Student: The target is the potassium binding protein Kbp from Alphaproteobacteria: MSIFKFAKTKGKELIAERDRVAERAIRKEVDDLGLGEGLGNDFKVAVDGSKVTVSGKVPDQATKEKIILAAGNVGGIGEVEDAMKARKSGADAVFYTVKSGDTLSKIAKRFLGNAMAYPDIFEANTPMLTHPDKIYPGQVLRIPGAQAKA

The starting design is a 67-residue minibinder: GPQEPDAQALEEFYKEYDSALLEMSEEYEALEAEGETPETEKKAAKVLKKKVKEAKKIKDELLKKMQ

How does it sit?

Tutor: Its two helices lie along a helical stretch of Kbp, from I3 to D32, and the first also reaches Kbp's loop at V74 and G75. All structures and outcomes here are computed predictions, not measurements.

Student: Does the L62R variant gain or lose affinity compared with the start?

Tutor: It is predicted to lose a great deal. L62, in the binder's second helix, rests against target V21. The variant has no reliable pose, but a charged side chain probably suits that nonpolar spot poorly.

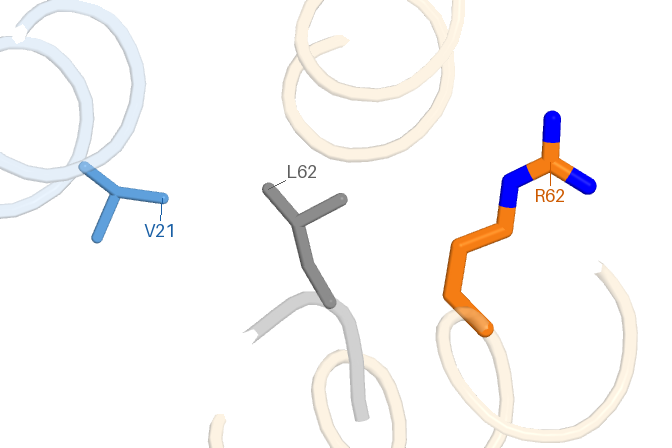
L62R beside target V21, overlaid on the earlier design's pose, with the old side chain gray, the new orange and target residues blue. Throughout, dashed lines are the polar contacts of just the one model drawn; the text goes by what most predictions agree on, which may be fewer bonds.

Student: Is A7L beneficial, detrimental or neutral?

Tutor: Neutral, as modelled. A7, in the binder's first helix, touches target V74 and shares a backbone hydrogen bond with G75. Leucine only grazes target E29, N73 and V74, so alanine stays.

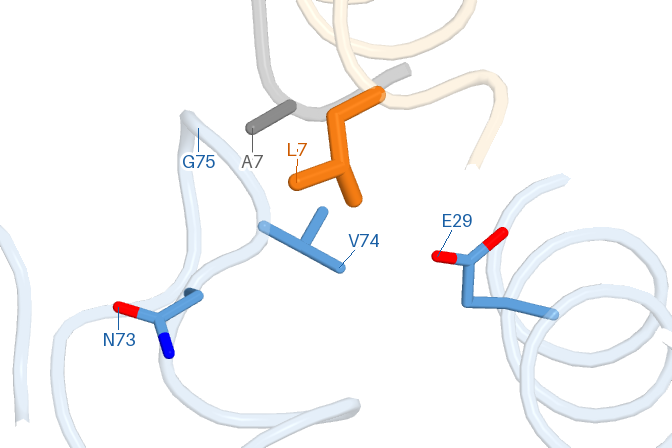
A7L with target E29, N73, V74 and G75.

Student: Tell me if D6L compromises binding.

Tutor: It doesn't; it strengthens predicted binding. This first-helix aspartate sits near target E29 and D32, which are also negative. Leucine lies against target K28 and E29, probably relieving repulsion while covering their side-chain carbons. This variant becomes the parent sequence, on which substitutions now build.

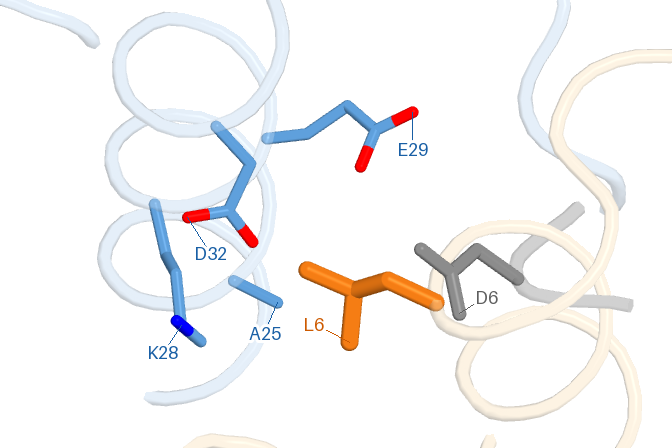
D6L with target A25, K28, E29 and D32.

Student: Does L6S+M66L gain or lose affinity?

Tutor: Predicted affinity falls sharply. Serine gives up leucine's fit against target K28 and E29, merely brushing the surface. At the second helix's end, L66 keeps methionine's contacts with target A25 and K28 but loses R24. This variant alone cannot apportion the blame.

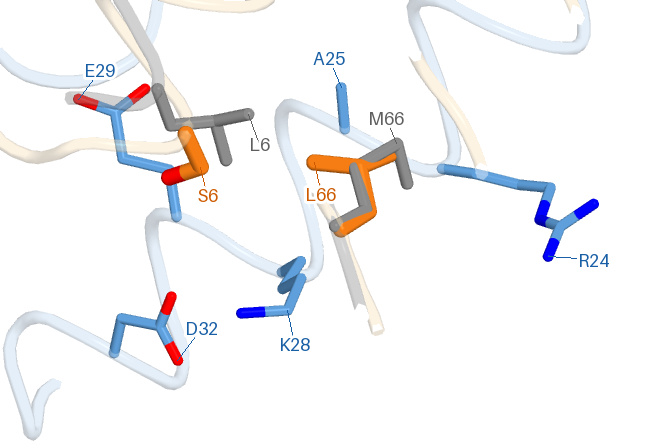
L6S+M66L with target R24, A25, K28, E29 and D32.

Student: Choose a label for A44L: beneficial, detrimental or neutral.

Tutor: Beneficial, by prediction. This second-helix alanine meets target I3 and F4, and leucine extends to A7 too, plausibly filling out a hydrophobic patch. Binder Y28 also gains contact with target K8, and binder T40 with target F4. A44L joins the parent sequence.

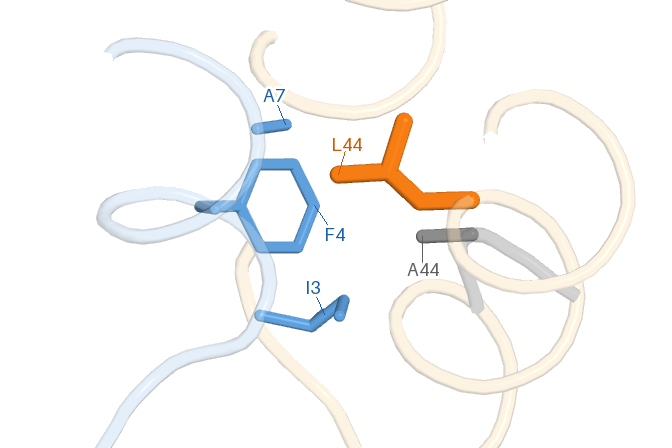
A44L with target I3, F4 and A7.

Student: Does K59V compromise binding?

Tutor: No, predicted binding is intact. Valine keeps this second-helix position against target V21 but forfeits the salt bridge to target E17, suggesting that the pairing adds little overall. The parent sequence keeps lysine.

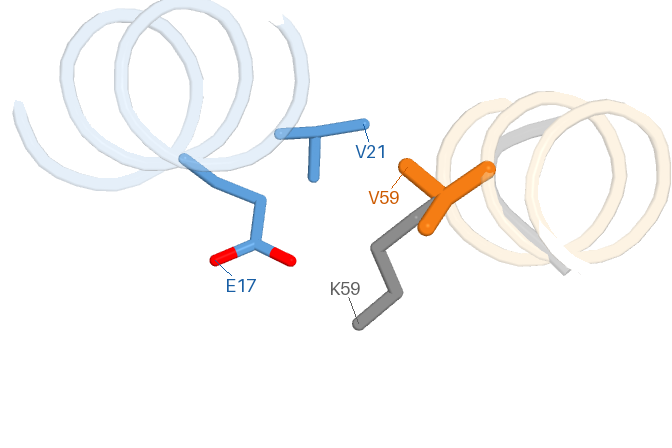
K59V with target E17 and V21.

Student: Does E4S+Y14L gain or lose affinity?

Tutor: It gains greatly in predicted affinity. In the binder's opening loop, E4 has no stable contact, whereas S4 hydrogen-bonds to target E29. In the first helix, leucine keeps tyrosine's contacts with target R18, G76 and I77, losing A22 and a hydrogen bond to G49's backbone. Binder Q3 also gains hydrogen bonds to target T130 and the backbone of K134. Either substitution could be responsible, and both enter the parent sequence.

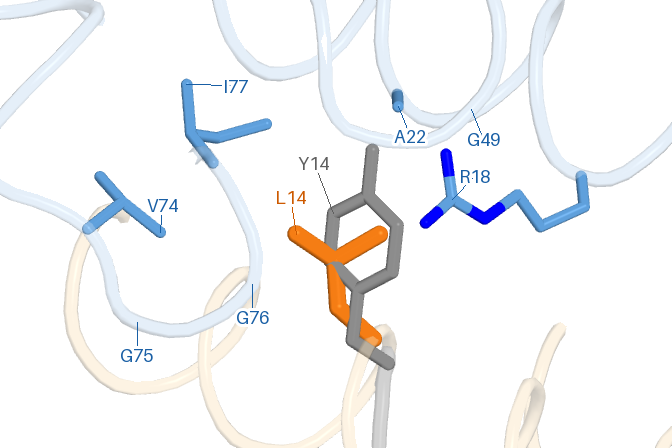
Y14L with target R18, A22, G49 and V74 through I77.

Student: Which label fits E11L?

Tutor: Detrimental, as computed. This first-helix glutamate hydrogen-bonds to the backbone of target G75. Leucine still touches G75, but its side chain cannot make that bond, and binder Q3 loses its hold on target T130 and K134. Either loss may matter, despite a new contact between binder P2 and target Y136.

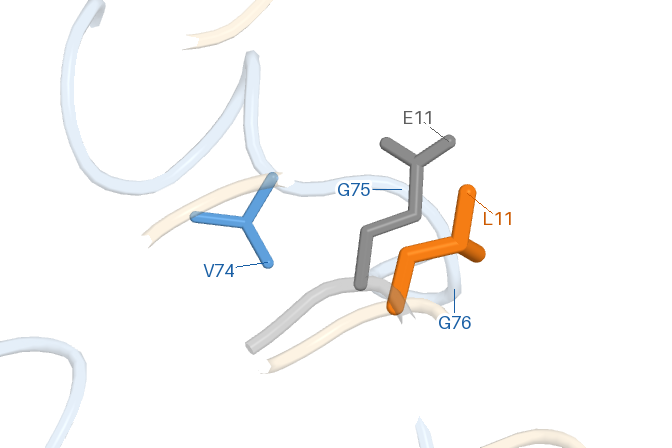
E11L with target V74, G75 and G76.

Student: Tell me if M66L alone compromises binding.

Tutor: No, binding is expected to hold. Leucine, like methionine, lies against target R24, A25 and K28, and M66 stays. This points to L6S as the cause of the earlier pair's loss, although the parent sequence has since changed.

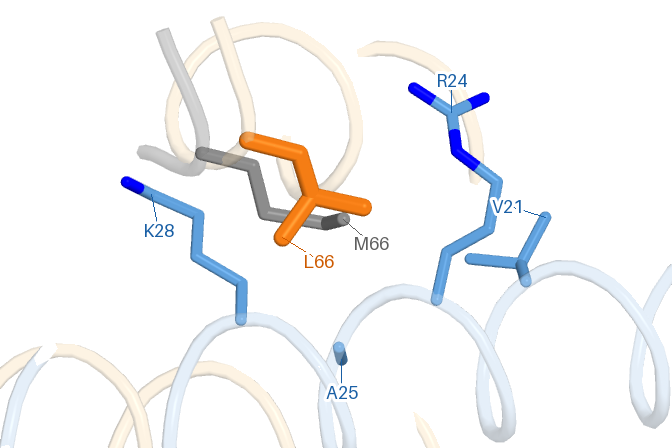
M66L with target V21, R24, A25 and K28.

Student: Does A55I gain or lose affinity?

Tutor: Neither; predicted affinity is conserved. This second-helix alanine hardly reaches target L14, while isoleucine settles against it. The added contact brings no clear benefit and is not carried forward.

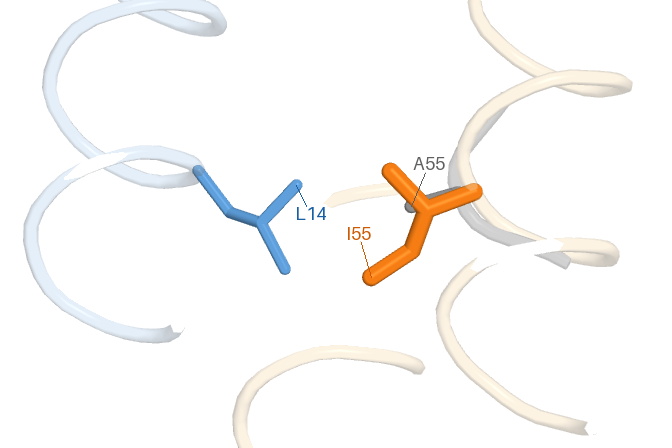
A55I with target L14.

Student: How would you label L62F?

Tutor: Detrimental, in the prediction. Phenylalanine keeps leucine's contact with target V21 and adds A25, so local contacts don't explain the decline. Farther off, binder Q3 trades target T130 and K134 for the backbone of N73, which may contribute.

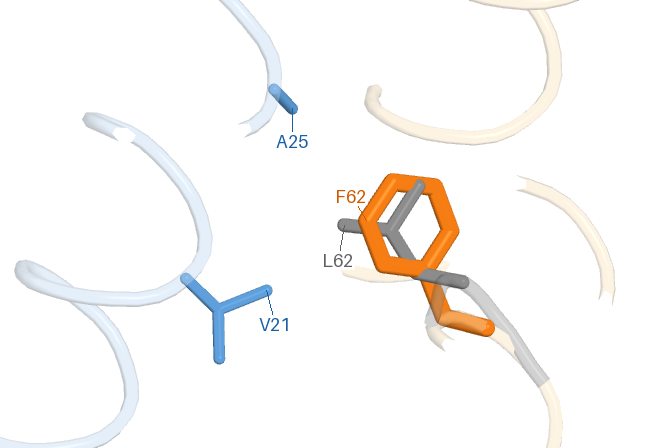
L62F with target V21 and A25.

Student: Does F13S+L62R compromise binding?

Tutor: Yes, predicted binding is severely compromised. Binder F13 and L62 meet target V21 from separate helices, and F13 also covers target R18. No dependable pose emerges for the variant. Since L62R alone is very damaging in the starting design, the cost of F13S is unknown.

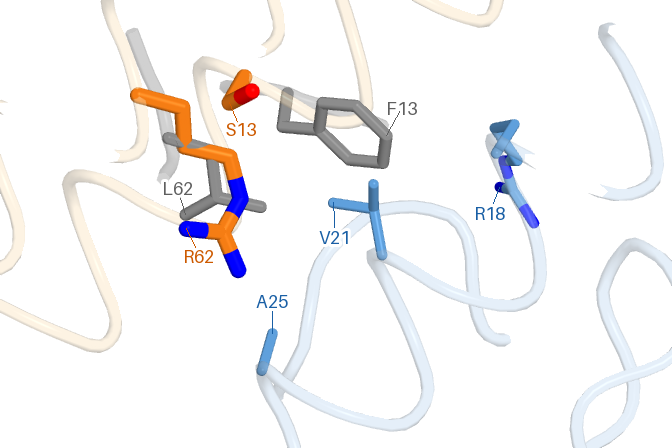
F13S+L62R with target R18, V21 and A25.

Student: Does M24V gain or lose affinity?

Tutor: Neither; computed affinity is about level. This first-helix methionine touches target L14, whereas valine finds no lasting partner, and binder Y28 loses a hydrogen bond to target F4's backbone. Those contacts seem dispensable, though M24 stays.

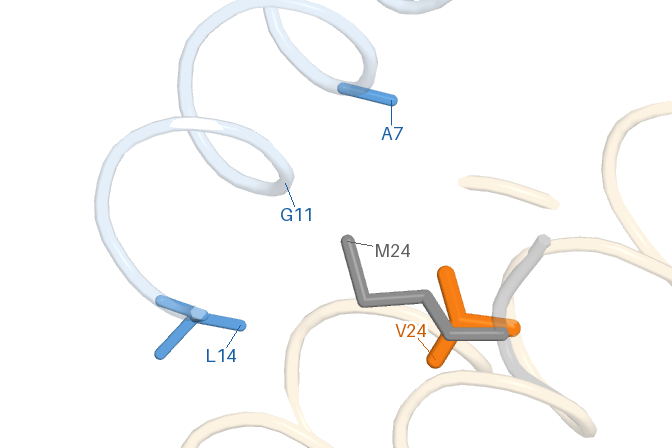
M24V with target A7, G11 and L14.

Student: Is L63E beneficial, detrimental or neutral?

Tutor: Neutral, as modelled. This second-helix leucine skims target V21 and R24, while glutamate forms a salt bridge with R24. The cost of drawing charges out of water may offset their attraction. The parent sequence is unchanged.

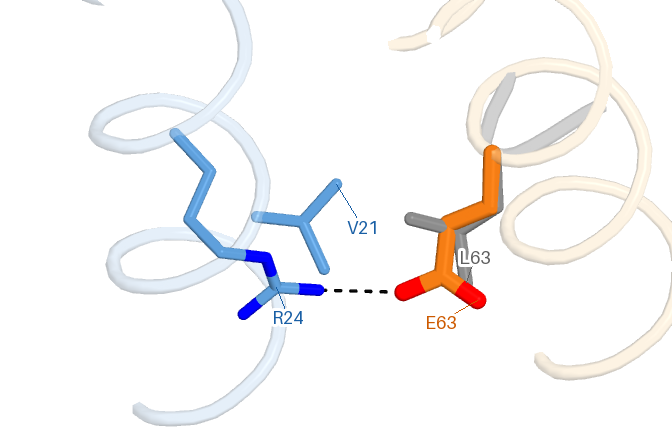
L63E with target V21 and R24.

Student: Tell me if A45M compromises binding.

Tutor: No, predicted binding is intact. In the second helix, methionine adds target F6 to alanine's contact with I3, while binder Q3 switches from target T130 and K134 to N73. The effects may cancel, or both may be small. Alanine stays.

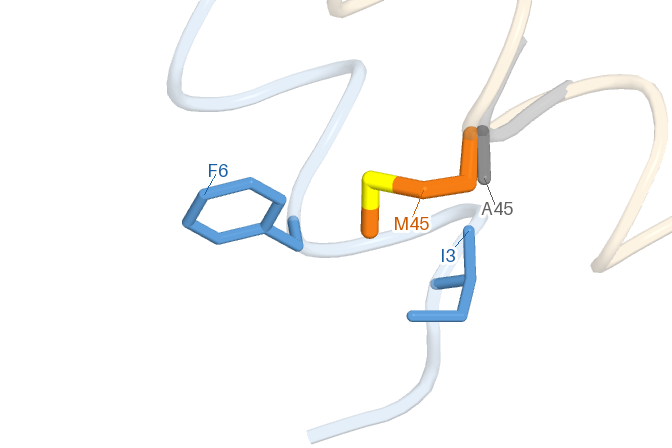
A45M with target I3 and F6.

Student: Does L6N+E11L gain or lose affinity?

Tutor: It is predicted to lose heavily. Asparagine replaces leucine's packing against target K28 and E29 with hydrogen bonds to E29 and D32. Binder L11 lacks the bond to target G75, and binder Q3 lets go of target T130 and K134. E11L alone costs less, suggesting that polar contacts at binder position 6 replace leucine poorly.

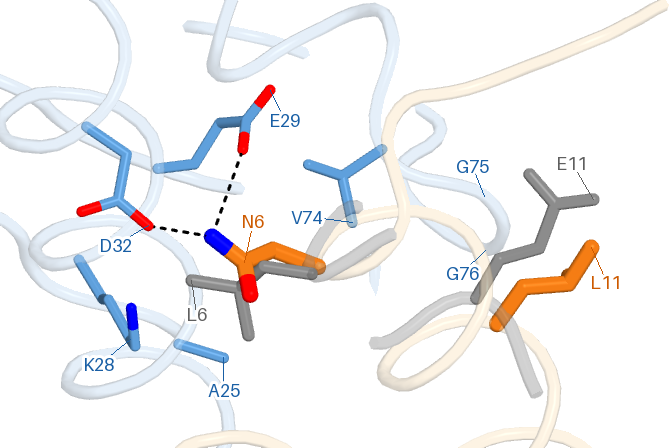
L6N+E11L with target K28, E29, D32, G75 and G76.

Student: Which design ranks highest overall?

Tutor: The one carrying E4S+D6L+Y14L+A44L, which has a confidently modelled interface and is predicted to bind far better than the start: GPQSPLAQALEEFLKEYDSALLEMSEEYEALEAEGETPETEKKLAKVLKKKVKEAKKIKDELLKKMQ

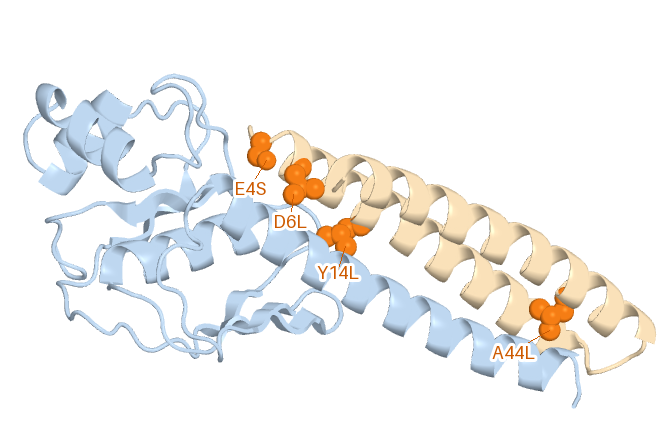
The final complex, with the target pale blue, the binder pale orange and side chains that differ from the start as orange spheres.

Student: What does Kbp want from a binder?

Tutor: The predictions favor leucine at binder position 6, against target K28 and E29; at 44, against target I3, F4 and A7; and at 62, against target V21. They also favor glutamate at 11, bonding to target G75's backbone, and binder S4 with L14, assessed only together. Binder F13, Y17 and D18 surround target R18, though their individual worth is untested.

They disfavor arginine or phenylalanine at binder position 62, leucine at 11, and aspartate or, probably, other small polar residues at 6. Extra bulk at 7, 45 or 55, valine at 24, leucine at 66 and salt bridges from 59 or 63 make little predicted difference, so adding a contact does not by itself improve a design.